Editing a nanobody against a plant PUM-HD protein

The target is a PUM-HD domain-containing protein from Aegilops tauschii subsp. strangulata, possibly just one domain of it. The site is mostly helical, with an adjoining loop, and mixes arginines and lysines with a few aromatic side chains.

Target sequence: KRKPNYNLEKELAVLWEKMRCRDVNKENRSKLVTEALRKMDGKYFEIAGSHVTARVLQTCVKWCSQPERDAVFVALQPHLLHLSRKKYAVFLVKKLIKLATKKQLALFISSLHGHVASLLRHTIGAAG

Starting nanobody: QVQLVESGGGLVQVGGSLRLSCVVSGSDMSENDLGWYRQAPGKRREMVADIDDDYDPYYAGSVKGRFTISRDNAKKTSYLQMNNVKPEDTGVYYCRLDGDPEYWGQGTQVTVSS

This is the structural model for those sequences.
């Protein structure tokens, strides 16, 4: 059976491929990112566990404006621990931590009950 | 200067296996997503697989379960293991390093024969 957000996920996959095309310039990429975030507005938690949506969101928060990134952080902050334990959403949580402001990081530390260091271990790349 | 060089293409029988390699020079790719794309004659270039800087792989539906992308940051290399290949897998395979700007290799031909 089709998932509740099947059509939205298909639309997001199309946008994700467009923003990653060889010929897209910075300005058009930003418009695609904004459109993708707009389509997800109000639904971030519902869809963040899907593999395609988690990858689309990671790409979007990397390339979006700071106000757009802040909106995603606000929407997902109450759910970070739950998402950090999901097969695909954990990678979105890691990306959000890497991109967090100092204030946002403090909130994430509280929300994740001190597990931030373990989530960051592989992304900081410290040599043994 | 960043360069990406693919290798490992060639002729492979339907149901067979092939391993592609992409060597990156001139960049520390440890913070970049790495991808494999393909282009068949008369078709647009399409994503096959992608692996992010946290080693999370993502696959196009047409190759999921058959292909495996991996990376070795110490060797600055990305790999695409192609198993159980089908005729529709024929095309030129390109390695991509994401970023601003992104970089592409020149491609390696894969031809699947019956």
């Amino acid at each position: 059976k089709r998932k509740p957000n099947y059509n939205l996920e298909k639309e997001l996959a199309v946008l994700w491929e467009k923003m990653r095309c060889r010929d897209v310039n910075k300005e058009n990429r930003s418009k695609l990112v904004t459109e993708a975030l707009r389509k997800m507005d109000g639904k971030y938690f519902e869809i963040a566990g899907s593999h395609v949506t988690a990858r689309v969101l990671q790409t979007c928060v990397k390339w979006c404006s700071q106000p757009e990134r802040d909106a995603v952080f606000v929407a997902l902050q109450p759910h970070l621990l739950h998402l950090s334990r999901k097969k695909y959403a954990v990678f979105l949580v890691k990306k959000l931590i890497k991109l967090a402001t100092k204030k946002q990081l403090a909130l994430f530390i509280s929300s994740l009950h001190g597990h931030v260091a373990s989530l960051l271990r592989h992304t900081i790349g410290a040599a043994g | 200067q960043v360069q990406l060089v693919e290798s490992g293409g060639g002729l492979v029988q339907v149901g067979g296996s092939l391993r592609l390699s992409c060597v990156v020079s001139g960049s520390d790719m440890s913070e970049n997503d790495l991808g494999w794309y393909r282009q068949a004659p008369g078709k647009r270039r399409e994503m096959v697989a992608d692996i992010d800087d946290d080693y999370d792989p993502y696959y196009a539906g047409s190759v999921k379960g058959r292909f495996t992308i991996s990376r070795d940051n110490a060797k600055k290399t990305s790999y695409l293991q192609m198993n159980n290949v089908k005729p529709e897998d024929t095309g030129v395979y390109y390695c991509r390093l994401d970023g601003d700007p992104e970089y592409w290799g020149q491609g390696t031909q894969v031809t699947v024969s019956s």

Numbering is sequential along each chain, not by an antibody scheme. All structures here are computed, and so is every verdict on whether an edit helps, hurts or leaves binding alone. Each trial is compared with the parent sequence, meaning the best design so far.

The first trial is Glu102Ser in CDR3, where the glutamate forms a salt bridge with target Arg29. The edit comes out ahead in the prediction and is kept. Serine makes no lasting contact with the target, so the bridge appears dispensable, though the contacts do not explain the gain.

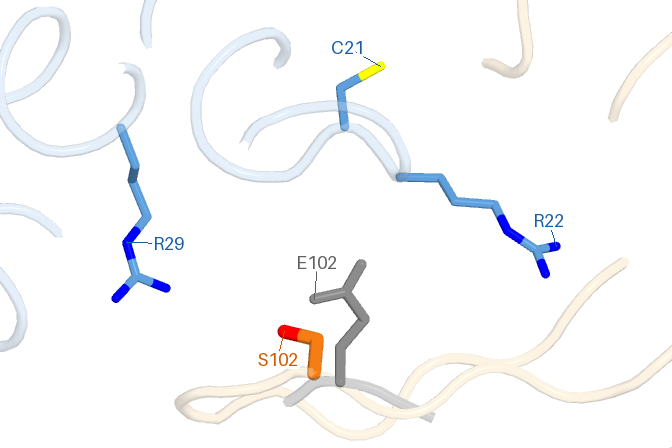
Glu102Ser with target Cys21, Arg22 and Arg29, showing the old side chain in gray, the new one in orange and target residues in blue. Dashes in these pictures mark polar contacts in a single prediction; only those that persist from model to model count as bonds in the text.

Asp50Asn changes a CDR2 aspartate that pairs with target Arg20 and Arg55. Predicted affinity is much lower, and the parent sequence stands. The variant cannot be placed reliably on the target. Since asparagine is nearly the same size but neutral, the negative charge between these arginines is probably what matters.

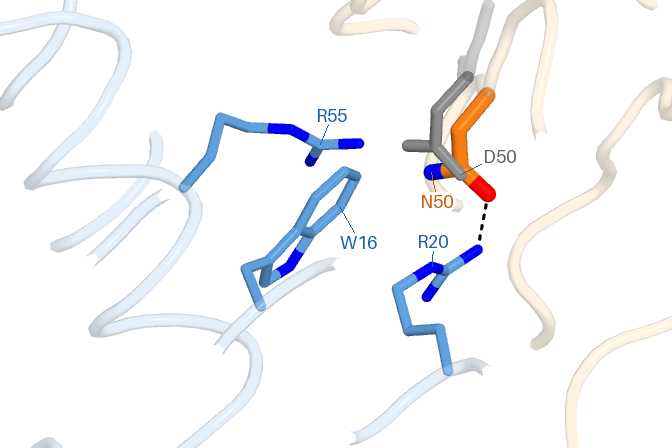
Asp50Asn with target Trp16, Arg20 and Arg55.

Asp52Asn and Tyr58Leu come together in CDR2. Asp52 lies against target Arg55, and Tyr58 against target Trp16, His51, Val52 and Arg55. The pair is predicted to bind much more tightly, and both edits enter the parent sequence. Asn52 stays against Arg55 and adds a hydrogen bond to target Gln58, while Leu58 touches the same residues as the tyrosine. The new bond may help, or leucine may fit this partly hydrophobic patch better, but neither edit is tested alone.

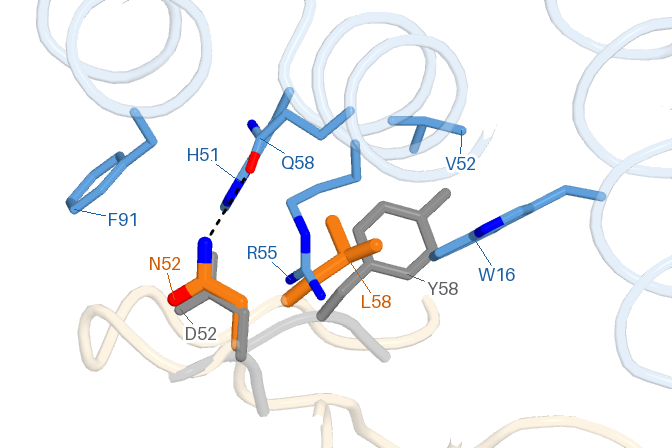
Asp52Asn and Tyr58Leu with target Trp16, His51, Val52, Arg55, Gln58 and Phe91.

Tyr55Met replaces a CDR2 residue with no consistent target contact. It comes out behind in the prediction and is dropped. Methionine finds no partner either, and the neighboring binder Asp54 loses its contact with target Phe91. The tyrosine may help shape the loop.

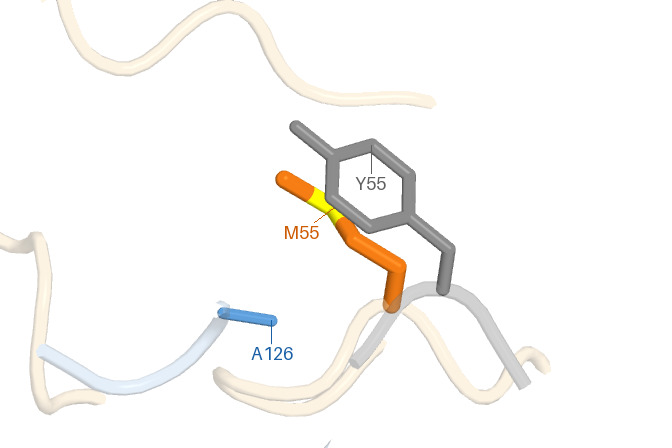
Tyr55Met with target Ala126.

Asp53Tyr, also in CDR2, alters a residue that forms salt bridges with target Lys95 and Lys98. Predicted affinity is essentially unchanged, so Asp53 stays. The tyrosine hydrogen-bonds to the backbone of target Phe91 and Lys95 and leans on Lys95, while binder Asp54 gains a salt bridge with target Lys94. These gains plausibly offset the lost bridges.

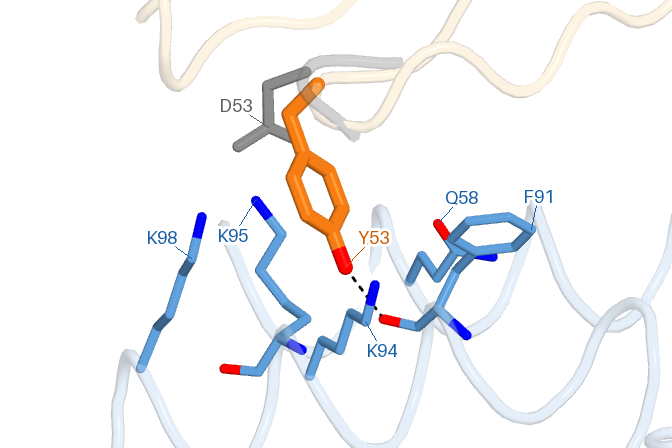
Asp53Tyr with target Gln58, Phe91, Lys94, Lys95 and Lys98.

Asp98Phe is in CDR3, where the aspartate by now only grazes target Trp63. The edit is expected to enhance affinity and is carried forward. The nanobody shifts, with Phe98 lying against target Arg20 and making a backbone-to-backbone hydrogen bond with target Arg22. Binder Asn32 reaches Arg22, binder Asp33 pairs with Arg20, and framework Arg45 no longer sits near the like charge of Arg22. Binder Tyr37 and Asp53 give up bonds to target Arg20 and Lys98, respectively. Aromatic rings stack well against arginine, although the benefit may belong to the whole rearrangement.

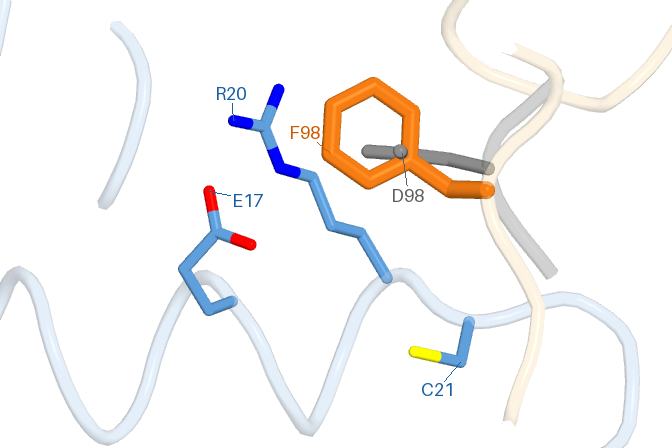
Asp98Phe with target Glu17, Arg20 and Cys21, the old binder laid onto the new pose.

Asn32Asp changes the CDR1 residue now resting against target Arg22. Predicted affinity is higher, and the edit joins the parent sequence. Aspartate preserves the contact and adds a salt bridge to Arg22. With shape almost unchanged, charge is the likely cause.

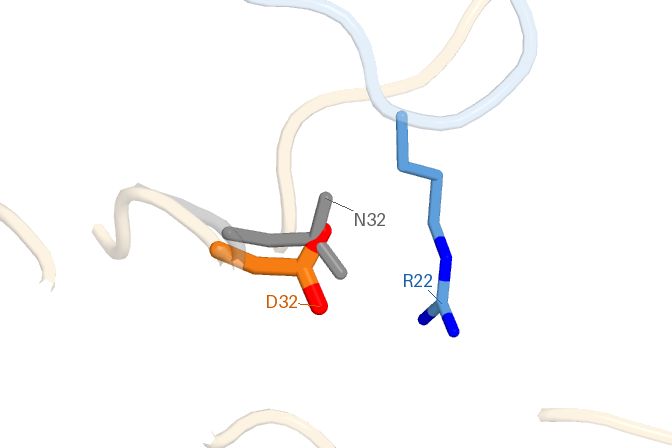
Asn32Asp with target Arg22.

Asp100Gly removes a CDR3 side chain at a position that makes a backbone hydrogen bond to target Asp23. The variant is predicted to bind more weakly and is set aside. Glycine only brushes target Cys21, Arg22 and Asp23, and binder Ser27, Asp28 and Leu97 lose their hold on Arg22. Binder Asp50 gains a backbone bond to target Arg55, apparently too little to compensate. A more flexible CDR3 may sit less well against the target loop.

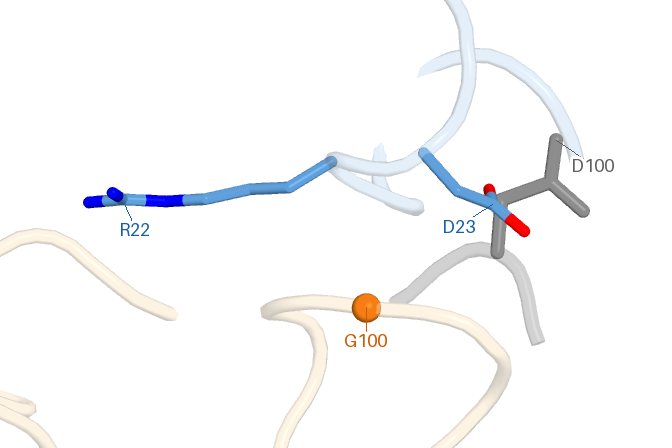
Asp100Gly with target Arg22 and Asp23, the old binder laid onto the new pose.

Asp100Arg puts a long, positive side chain at that same contact with target Asp23. It is expected to reduce affinity, so Asp100 remains. Arginine hydrogen-bonds to the backbone of target Lys18 and touches target Cys21, Asp23 and Val24, and binder Asp50 again gains its backbone bond. However, the bond to Asp23 goes, binder Leu97 and Phe98 lose their Arg22 contacts, and binder Asp56 no longer rests against target His51. As with glycine, disturbing the grip on Arg22 seems costly.

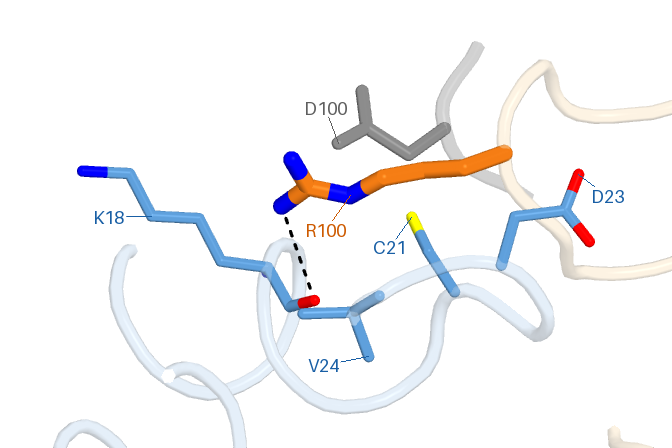
Asp100Arg with target Lys18, Cys21, Asp23 and Val24.

Asp32Thr in CDR1 is tried with Asp56Glu in CDR2. Asp32 pairs with target Arg22. Asp56 hydrogen-bonds to target His51 and Gln58, makes a backbone bond to target Arg55, and nestles against His51, Arg55 and target Phe91. The pair comes out far behind in the prediction, and neither edit is kept. Thr32 touches Arg22 without a salt bridge, and Glu56 loses His51. Binder Asn52 also loses its bond to Gln58, and binder Pro57 its contact with Phe91. Either edit could contribute.

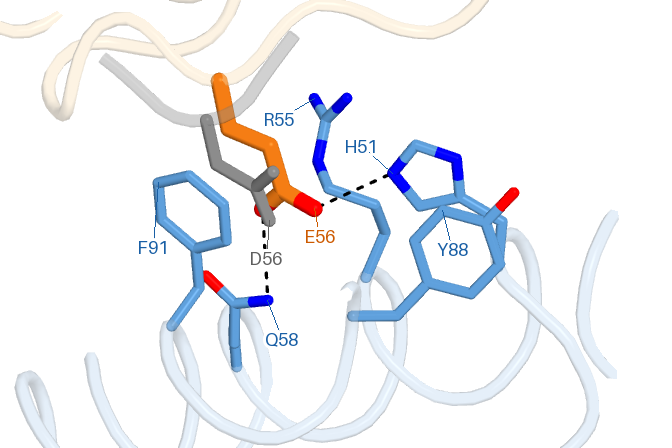
Asp56Glu with target His51, Arg55, Gln58, Tyr88 and Phe91.

Asp56Glu is then tried alone, lengthening the side chain that sits among target His51, Arg55, Gln58 and Phe91. Predicted affinity is lower, and the edit is rejected. Glutamate loses His51 and the backbone bond to Arg55, the same Asn52 and Pro57 contacts disappear, and binder Lys64 approaches the like charge of target Lys87. The charge at position 56 is conserved, so the extra length is the likely problem. The steeper predicted drop in the paired trial suggests that Asp32Thr carries its own cost.

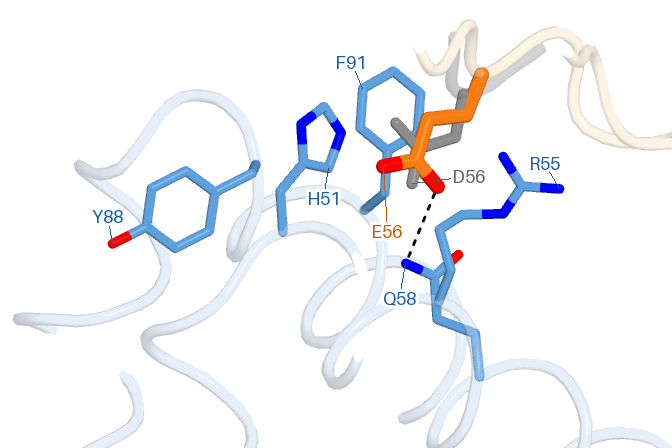
Asp56Glu alone with target His51, Arg55, Gln58, Tyr88 and Phe91.

Phe98Ser replaces the CDR3 residue that lies against target Arg20 and bonds through its backbone to target Arg22. This design is predicted to bind more weakly, and Phe98 stays. Serine hydrogen-bonds to Arg20, but the nanobody moves. Binder Tyr37 gains a bond to target Glu17 and binder Met47 and Asp50 meet target Trp16, while CDR1 residues Ser27, Asp28 and Asp32 lose contacts with Arg22. The ring probably steadies the pose that brings CDR1 to Arg22.

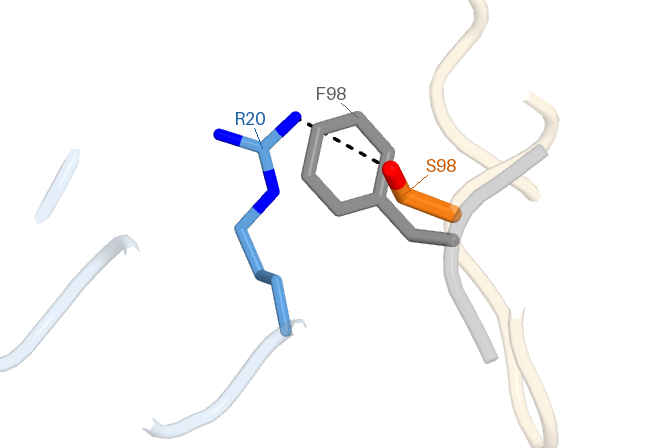
Phe98Ser with target Arg20, the old binder laid onto the new pose.

Ile51Ala and Leu58Val shrink two CDR2 side chains. Ile51 has only a glancing contact with target Arg55, while Leu58 covers target Trp16, His51 and Val52. Together they are expected to reduce affinity sharply, and both are discarded. No dependable pose emerges. Valine may be too short for the patch, or alanine may undermine the loop, and the trial cannot separate these.

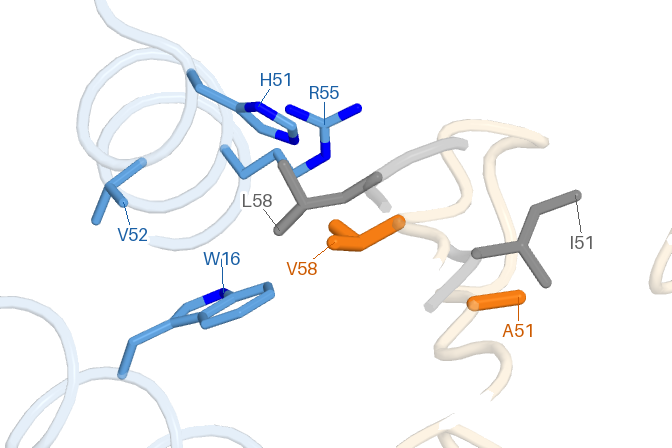
Ile51Ala and Leu58Val with target Trp16, His51, Val52 and Arg55.

Asp100Asn returns to the CDR3 position with the backbone bond to target Asp23. It comes out about level in the prediction, leaving the parent sequence as it is. Asparagine preserves the bond. Alongside the glycine and arginine results, this suggests that a compact polar side chain matters here more than a negative charge.

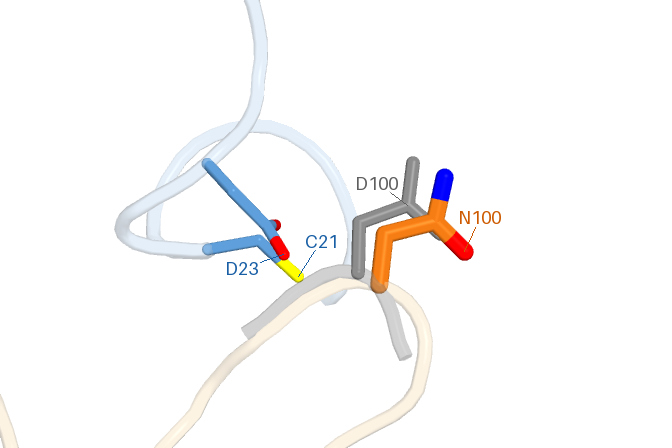
Asp100Asn with target Cys21 and Asp23.

Asp56Met in CDR2 is paired with Gly99Ala in CDR3. Asp56 hydrogen-bonds to target His51 and Gln58 and contacts target Arg55 and Phe91, while Gly99 skims target Cys21, Arg22 and Asp23. Predicted affinity is lower, and neither edit is adopted. Methionine touches target His51, Ala54, Arg55, Tyr88 and Phe91 and retains the backbone bond to Arg55, but loses the bonds to His51 and Gln58. Binder Pro57 again leaves Phe91, and Ala99 has no persistent contact. Broader packing may be a poor trade for those bonds, though the alanine could share the blame.

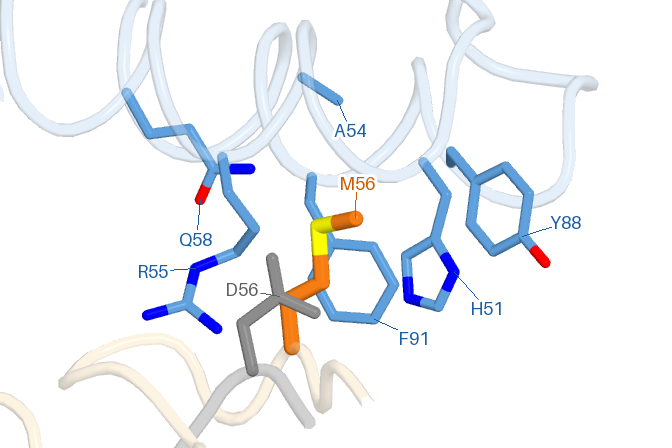
Asp56Met with target His51, Ala54, Arg55, Gln58, Tyr88 and Phe91.

The best design overall carries Asn32Asp, Asp52Asn, Tyr58Leu, Asp98Phe and Glu102Ser. It is predicted to bind much more tightly than the starting nanobody, with a confidently modelled interface.

Final nanobody: QVQLVESGGGLVQVGGSLRLSCVVSGSDMSEDDLGWYRQAPGKRREMVADINDDYDPLYAGSVKGRFTISRDNAKKTSYLQMNNVKPEDTGVYYCRLFGDPSYWGQGTQVTVSS

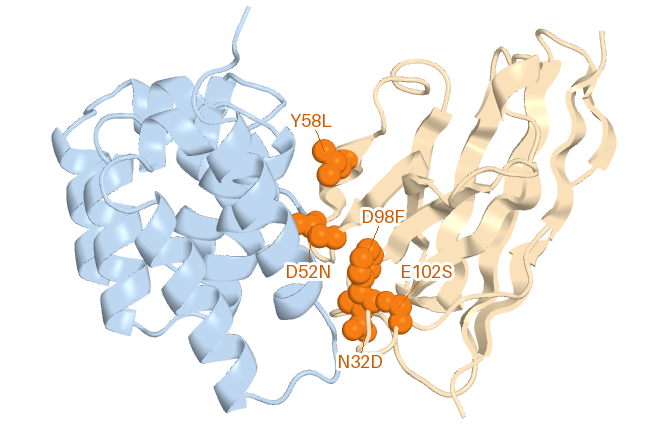
The final complex, with the target in pale blue, the binder in pale orange and side chains that differ from the start as orange spheres.

For this target, the predictions favor short acidic side chains at particular spots: binder Asp50 between target Arg20 and Arg55, Asp32 at target Arg22, and Asp56 by target His51 and Gln58. They also favor an aromatic ring at binder position 98 against Arg20, and the combination of Asn52 at Gln58 with Leu58 over target Trp16, His51 and Val52. Binder position 100 suits aspartate or asparagine, and tyrosine is preferred to methionine at 55. Not every acid is needed, since serine does better at 102 and tyrosine does about as well at 53. The changes they disfavor are neutralizing Asp50 or Asp32, lengthening Asp56, shrinking Ile51 and Leu58 together, and CDR3 edits that loosen the hold on target Arg22.